# Shaping a nanobody against flagellar protein FlhE

The target is flagellar protein FlhE from Pseudomonadaceae, possibly a single domain of it. The binding site spans several strands and their adjoining loops, where tryptophans and prolines offer nonpolar surface among arginines, glutamates and glutamines.

Target sequence: MPGRERASVPLQPPDLARERRLAEVRWRFSLAPSAQVRAWLCHPQRCIELPHNWGRSDALTGLDAGQPLWFRFRLAPRAEPQPVGAIELIVEYR

Starting binder, a 114-residue nanobody (VHH): QVQLVESGGGLVQAGGSLRLSCAASGSISDDDTMGWYRQAPGKQRELVAAIIVGDYTTYADSVKGRFTLSRDNAKNTVYLQMNSLKPEDTAVYYCNVGFDGRYWGQGTQVTVSS

Folding the sequences together gives this model.
């Protein structure tokens, strides 16, 4: 179903992330006030569901930071199409 | 549902080459991940190579320059060309497909002898 599931452009890790591990991630994206969208943040080895349009998590801790990260979004079954904007991700390394 | 058929594994001497194939049946989205993972005895399954978000390809550092992932969309098939194989590449190789990576193949053994 076009428009019901979307992925963000993969976020390339910076050179300083090479041979490092992920620690905490923090995210933010914009939704309409009534939006019914499920969201995930993905690494090649694991996706985590994001409960809110902003937050932080250590659930990706220990994964290879030299790999891309990307978001996925899915509309609720009867929800109207909604734009997702202003996607921001802050990655801490260890 | 999606079913995966892996092939191409086997025994090869160090420095040799193998080509793995994974043919997917069923409905696959253009945005689904398709890739290869491997698991050696006593180790956790690790990424080898994956195509994400349509056509973005990523590799584990340990295989960059030696392995090449490619995709034939008409056949819903992904290939892993493995060159310059080393004994540390010995593992069961699994194909993985899906939005959240939920479809796994049965695995194909790759053994690299010194």
């Amino acid at each position: 179903m076009p428009g019901r599931e979307r992925a963000s452009v993969p976020l390339q890790p910076p050179d300083l992330a090479r041979e490092r591990r992920l620690a905490e991630v923090r995210w933010r994206f914009s939704l309409a006030p009534s939006a019914q969208v499920r969201a995930w943040l993905c690494h090649p080895q694991r996706c985590i569901e994001l409960p809110h349009n902003w937050g932080r998590s250590d659930a990706l801790t220990g994964l290879d930071a030299g790999q891309p990260l990307w978001f996925r979004f899915r509309l609720a079954p009867r929800a109207e199409p909604q734009p997702v904007g202003a996607i921001e991700l802050i990655v801490e390394y260890r | 549902q999606v079913q995966l058929v892996e092939s191409g594994g086997g025994l090869v001497q160090a420095g040799g080459s193998l080509r793995l194939s994974c043919a997917a049946s069923g409905s696959i989205s253009d945005d689904d991940t398709m890739g290869w993972y491997r698991q050696a005895p006593g180790k956790q399954r690790e990424l080898v190579a994956a195509i994400i978000v349509g056509d973005y390809t990523t590799y584990a550092d340990s295989v960059k320059g030696r392995f090449t992932l490619s995709r034939d969309n008409a056949k819903n098939t992904v290939y892993l060309q493995m060159n310059s194989l080393k004994p540390e590449d010995t593992a069961v190789y699994y194909c993985n497909v899906g939005f959240d990576g939920r479809y796994w193949g049965q695995g194909t053994q790759v053994t690299v002898s010194s």

Residues are numbered sequentially along each chain, not by an antibody scheme. Every structure and every effect on binding described here comes from computation, not experiment.

At the start, the binder's CDR2 loop sets Ile52, Val53 and Tyr56 against a patch formed by target Pro10, Pro68 and Trp70, while binder Thr58 and Tyr59 hydrogen-bond to target Gln67. The binder's framework meets target Pro44 and Gln45, and its CDR1 and CDR3 both reach target Arg72. Each round modifies the baseline, meaning the best design so far.

## Round 1: V53M and T58L

Does predicted binding rise after V53M and T58L?

Result: No, it falls, and the baseline stays. In CDR2, Val53 rests against target Ala7, Pro10 and Trp70, while Thr58 hydrogen-bonds to target Gln67. A leucine side chain cannot make that bond, which may contribute, but the variant has no reliable pose and the two effects cannot be separated.

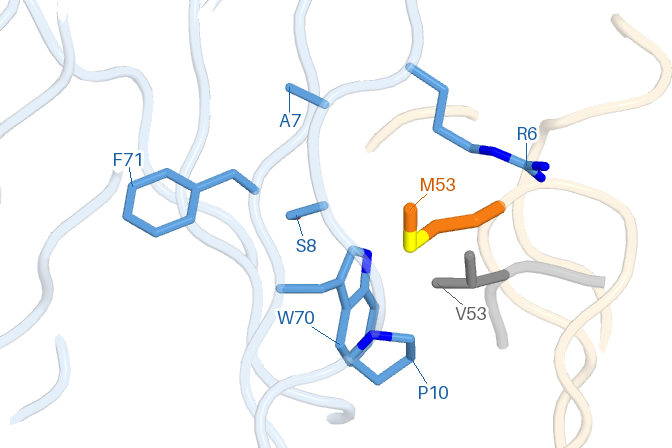
V53M near target Ala7, Pro10 and Trp70, with the old side chain gray, the new one orange and target residues blue. These views use one predicted model apiece and draw its polar contacts as dashes; the discussion ignores those that don't recur across predictions.

## Round 2: V53Y and F99V

Is complex formation favoured or disfavoured by V53Y and F99V?

Result: Strongly disfavoured in the prediction, so both are dropped. Phe99 in CDR3 lies against target Trp40, Arg72 and Arg74. Valine might cover less of that surface, and tyrosine might crowd the spot Val53 fills, though the new contacts are uncertain.

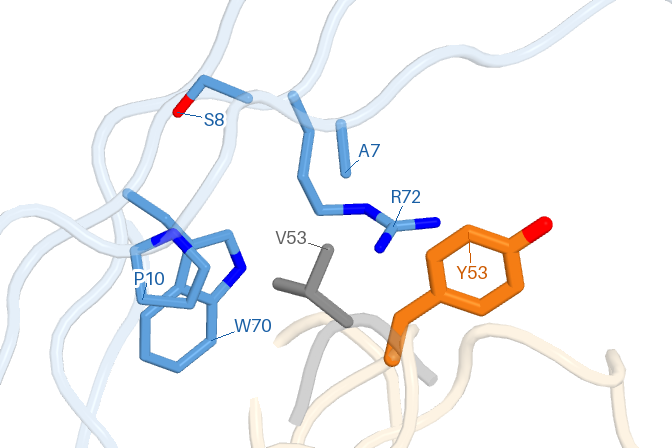
V53Y beside target Ala7, Pro10, Trp70 and Arg72.

## Round 3: D32N, V53I and Y56D

Are D32N, V53I and Y56D together expected to enhance or reduce affinity?

Result: They are expected to reduce it, and none is kept. Binder Asp32 only grazes target Arg72, whereas Tyr56 covers target Pro10 and Pro68 and hydrogen-bonds to Gln12. Trading that ring for a small charged group is a plausible cost, but no dependable pose confirms it.

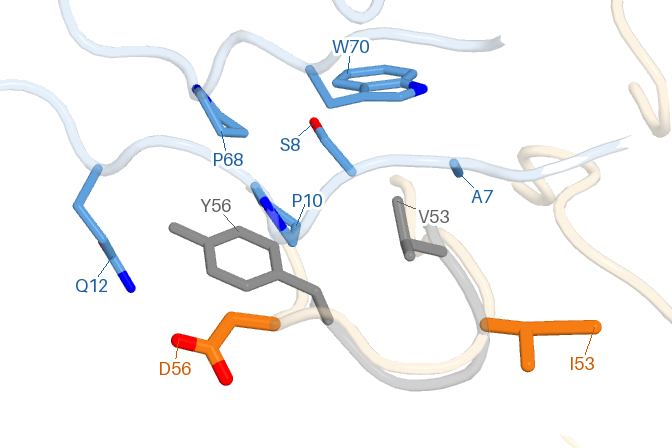
V53I and Y56D overlaid on the baseline pose, near target Pro10, Gln12, Pro68 and Trp70.

## Round 4: Y56R

Does Y56R impair binding to the target?

Result: Yes, predicted binding is impaired, so Tyr56 stays. Aromatic rings often stack well on prolines such as target Pro10. A flexible, charged arginine probably suits that surface less, although its placement is unresolved.

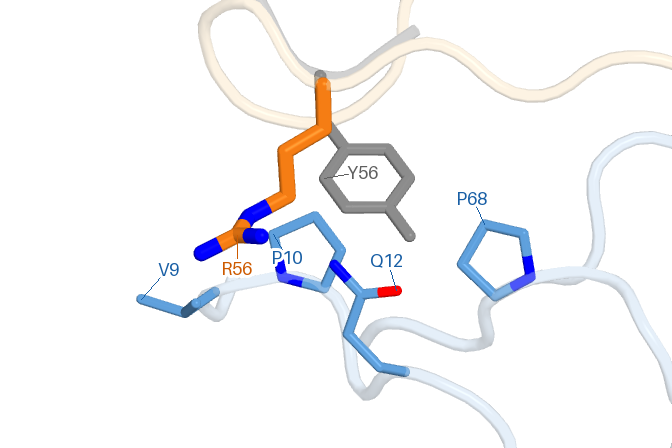
Y56R overlaid on the baseline pose, with target Val9, Pro10, Gln12 and Pro68.

## Round 5: F99Q

If F99Q were adopted, would it be worth keeping?

Result: Not especially; computed binding barely changes, and Phe99 remains. Glutamine touches target Cys47 instead of Trp40, Arg72 and Arg74. Meanwhile, binder Asp31 loses its backbone hydrogen bond to target Arg72 and approaches the like-charged Glu5. The contacts do not explain why this costs so little.

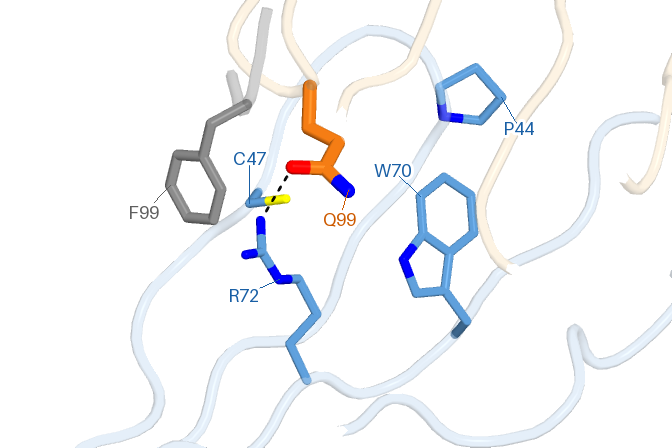
F99Q with the old binder overlaid on the new pose, near target Pro44, Cys47, Trp70 and Arg72.

## Round 6: D31I and Y56R

Were the binder to carry D31I and Y56R, how would it fare against the baseline?

Result: Far worse, by prediction, and the pair is discarded. Binder Asp31 bonds to target Arg72 through its backbone, which isoleucine could in principle do too. Y56R is already unfavourable alone, but without a trustworthy pose the larger decline is unexplained.

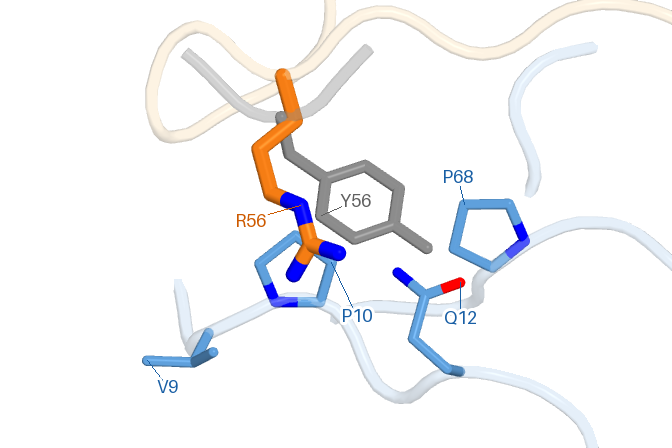
Y56R beside target Val9, Pro10, Gln12 and Pro68.

## Round 7: D32N and I52P

Does modelled binding rise after D32N and I52P?

Result: No, it falls sharply, and the baseline stands. Binder Asp32 is marginal to this interface, but Ile52 nestles among target Pro10, Pro68 and Trp70. Proline may shorten its reach or distort the CDR2 backbone, though the variant cannot be placed with confidence.

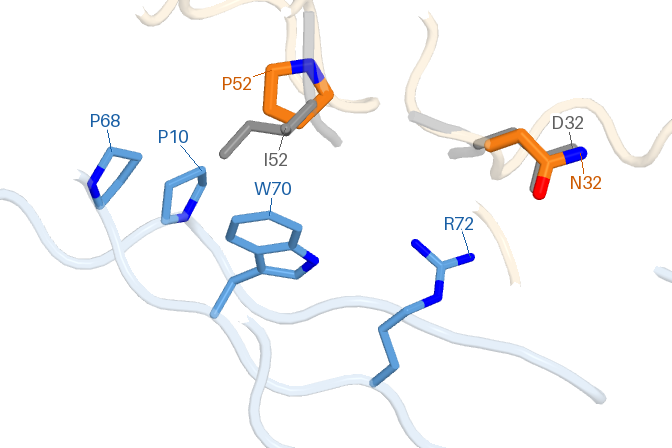
I52P and D32N overlaid on the baseline pose, with target Pro10, Pro68, Trp70 and Arg72.

## Round 8: Y56K

Does Y56K favour or disfavour complex formation?

Result: It is predicted to disfavour it and is not kept. No clear pose emerges for the lysine variant. As with arginine, the likely problem is a charged chain replacing the ring that lies on target Pro10.

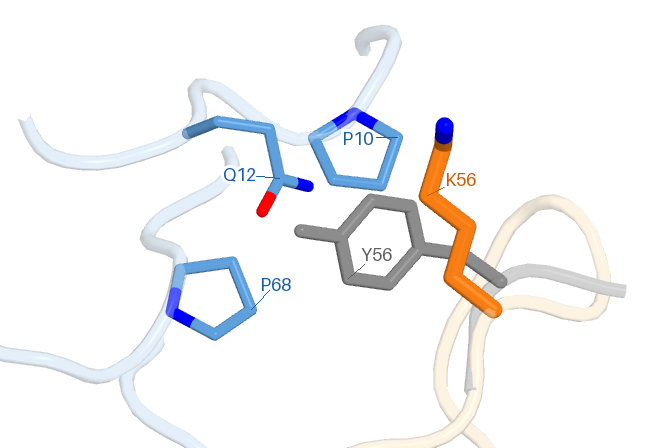
Y56K near target Pro10, Gln12 and Pro68.

## Round 9: I52Y

Is I52Y expected to be affinity-enhancing or affinity-reducing?

Result: It is expected to be strongly reducing, so Ile52 stays. This lone substitution shows that the position is sensitive. The new contacts are unknown, but a flat ring with a polar tip presumably fits among target Pro10, Pro68 and Trp70 less well than branched isoleucine.

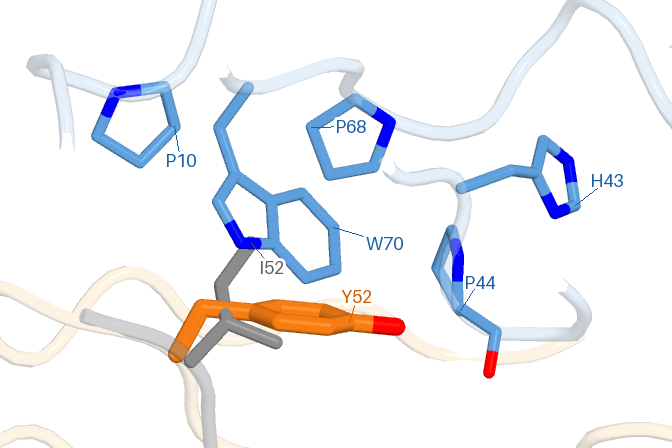
I52Y overlaid on the baseline pose, near target Pro10, Pro44, Pro68 and Trp70.

## Round 10: I52P and T58P

Do I52P and T58P impair binding?

Result: Yes, modelled binding is severely impaired, and neither is retained. The binder gives up both the isoleucine against target Trp70 and the threonine that bonds to target Gln67. Two prolines may also disrupt the CDR2 backbone, though no reliable structure shows this.

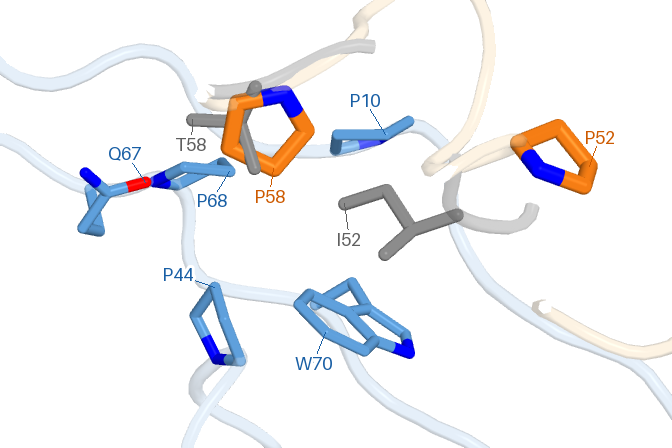
I52P and T58P overlaid on the baseline pose, with target Pro10, Gln67, Pro68 and Trp70.

## Round 11: I52W, V53S and Y59L

Would I52W, V53S and Y59L be worth keeping?

Result: No, predicted binding declines, and the pose is uncertain. Binder Tyr59 bonds to target Gln67 through its backbone, so its side chain may matter little. Replacing both branched residues against target Pro10 and Trp70 seems the likelier cause.

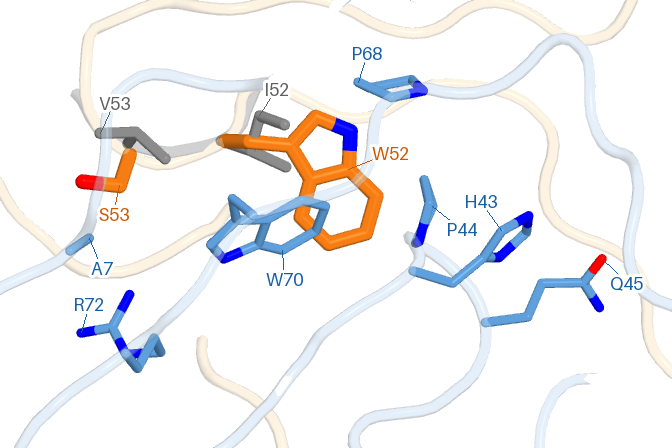
I52W and V53S overlaid on the baseline pose, near target Ala7, Pro44, Pro68 and Trp70.

## Round 12: V53P

How would a binder carrying V53P fare relative to the baseline?

Result: It is predicted to fare better and becomes the new baseline. Pro53 keeps valine's contacts with target Ala7 and Trp70 but not Pro10, and binder Tyr56 loses touch with target Gln12 and Pro68. These losses do not explain the gain; proline may instead hold CDR2 in a suitable shape.

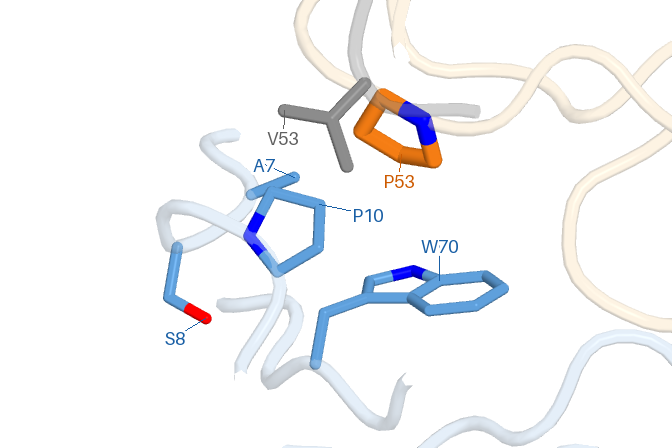
V53P beside target Ala7, Ser8, Pro10 and Trp70.

## Round 13: Y56D and Y59S

Does computed binding rise after Y56D and Y59S?

Result: No, it falls steeply, and both are dropped. Binder Tyr56 now lies on target Val9 and Pro10, while Tyr59 keeps its backbone bond to target Gln67. The variant has no settled pose, but the decline fits the idea that charge at position 56 suits this nonpolar surface poorly.

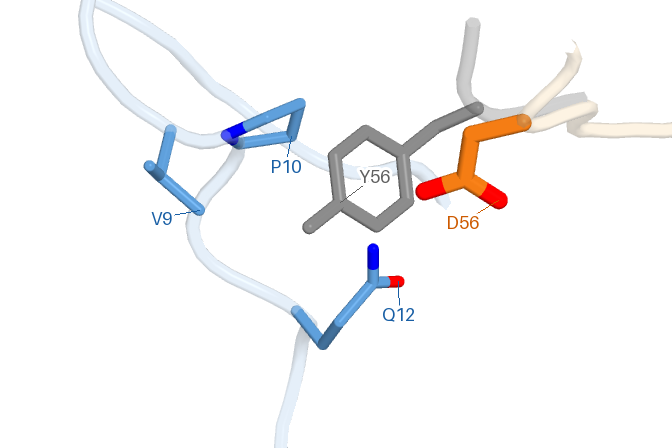
Y56D overlaid on the baseline pose, with target Val9, Pro10 and Gln12.

## Round 14: D31L and G101D

Is complex formation favoured or disfavoured by D31L and G101D?

Result: Strongly favoured in the prediction, and both join the baseline. In CDR1, Leu31 gives up aspartate's hydrogen bond and packing with target Ala7, settles against Glu5 and Arg6, and keeps the backbone bond to Arg72. Removing a negative charge near target Glu5 may help.

Binder position 101 makes no lasting contact before or after, yet its neighbours gain hydrogen bonds: Asp100 to target Trp40, and Arg102 to the backbone of target Pro44. G101D may therefore reshape CDR3, and neither substitution can take sole credit.

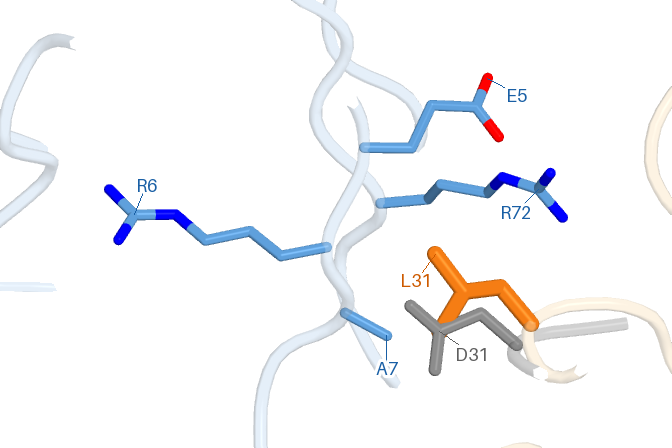
D31L near target Glu5, Arg6, Ala7 and Arg72.

## Round 15: L31P, D32Y and T33N

Are L31P, D32Y and T33N expected to enhance or reduce affinity?

Result: They are expected to reduce it greatly, so the baseline holds. Binder Pro31 and Tyr32 make no stable target contact, forfeiting Leu31's interactions and the salt bridge that Asp32 now forms with target Arg72. Asn33, like threonine, only brushes the target, and binder Phe99 shifts from target Trp40 to Trp70. Losing CDR1's hold on Arg72 probably contributes.

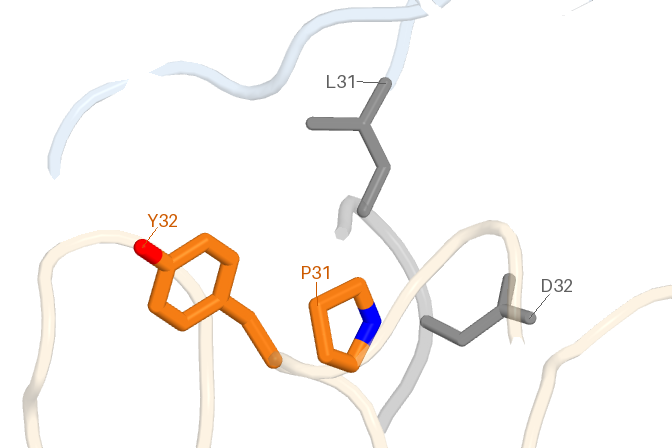
L31P and D32Y with the old binder overlaid on the new pose and no target residue near enough to draw.

## Round 16: T33I, M34E and G54Y

Do T33I, M34E and G54Y impair binding?

Result: No, they improve predicted binding, and all are carried forward. Binder Ile33 presses against target Pro44 and Trp70, which threonine scarcely reaches. In CDR2, where glycine makes no lasting contact, Tyr54 lies along target Ala7, Ser8 and Val9 and hydrogen-bonds to the Ala7 backbone. Binder position 34 stays out of steady contact. The added packing plausibly outweighs the loss of binder Arg102's bond to target Pro44, though no substitution is tested alone.

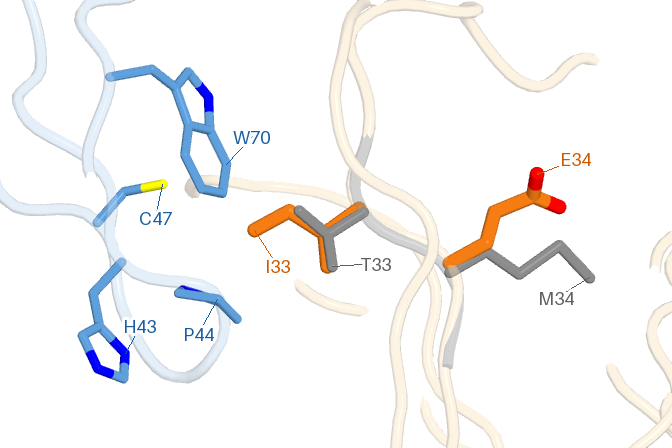
T33I and M34E with target His43, Pro44, Cys47 and Trp70.

## Round 17: I33F

If I33F were adopted, would it be worth keeping?

Result: No, predicted binding declines. Phe33 still touches target Trp70 but loses Pro44, and binder Leu31 loses its packing on target Glu5 and Arg6 and its backbone bond to Arg72. The larger ring may push CDR1 out of position.

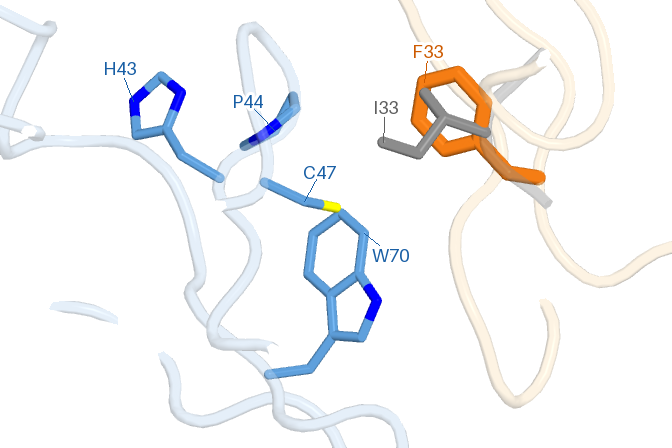
I33F beside target His43, Pro44, Cys47 and Trp70.

## The final design and what FlhE wants

The best design is that of round 16, carrying D31L, T33I, M34E, V53P, G54Y and G101D. It is predicted to bind far better than the start, with a confidently modelled interface.

Final sequence: QVQLVESGGGLVQAGGSLRLSCAASGSISDLDIEGWYRQAPGKQRELVAAIIPYDYTTYADSVKGRFTLSRDNAKNTVYLQMNSLKPEDTAVYYCNVGFDDRYWGQGTQVTVSS

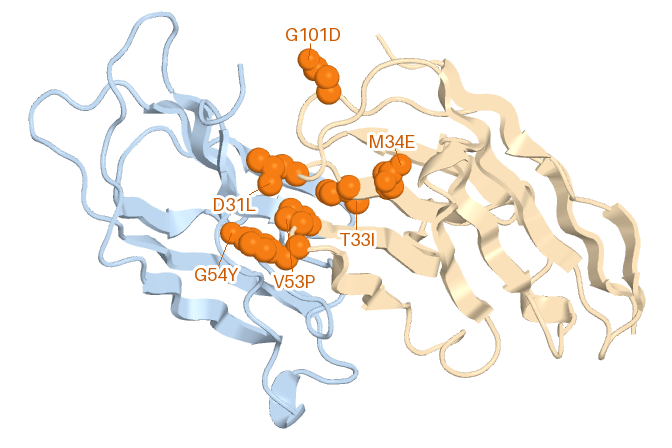
The whole final complex, with the target pale blue, the binder pale orange and side chains that differ from the start as orange spheres.

The predictions favour compact nonpolar side chains around target Trp70 and the nearby prolines, supplied by binder Ile33, Ile52 and Pro53. Beside them, aromatic Tyr54 and Tyr56 cover the target stretch from Ala7 to Pro10, and Leu31 lies against target Glu5 and Arg6.

Polar contacts surround this core. Target Arg72 takes a salt bridge from binder Asp32 and a backbone bond from Leu31, target Gln67 pairs with binder Thr58 and Tyr59, and framework Tyr37 and Leu47 hold target Pro44 and Gln45. Binder Phe99 and Asp100 meet target Trp40, although position 99 tolerates glutamine in the starting design and Asp100 sits near the like-charged target Glu49.

The predictions argue against charge at binder position 56, tyrosine at 52 and phenylalanine at 33. Less certainly, because these substitutions come only in combination, they also disfavour proline or tryptophan at 52, replacing Thr58, and CDR1 changes that release target Arg72.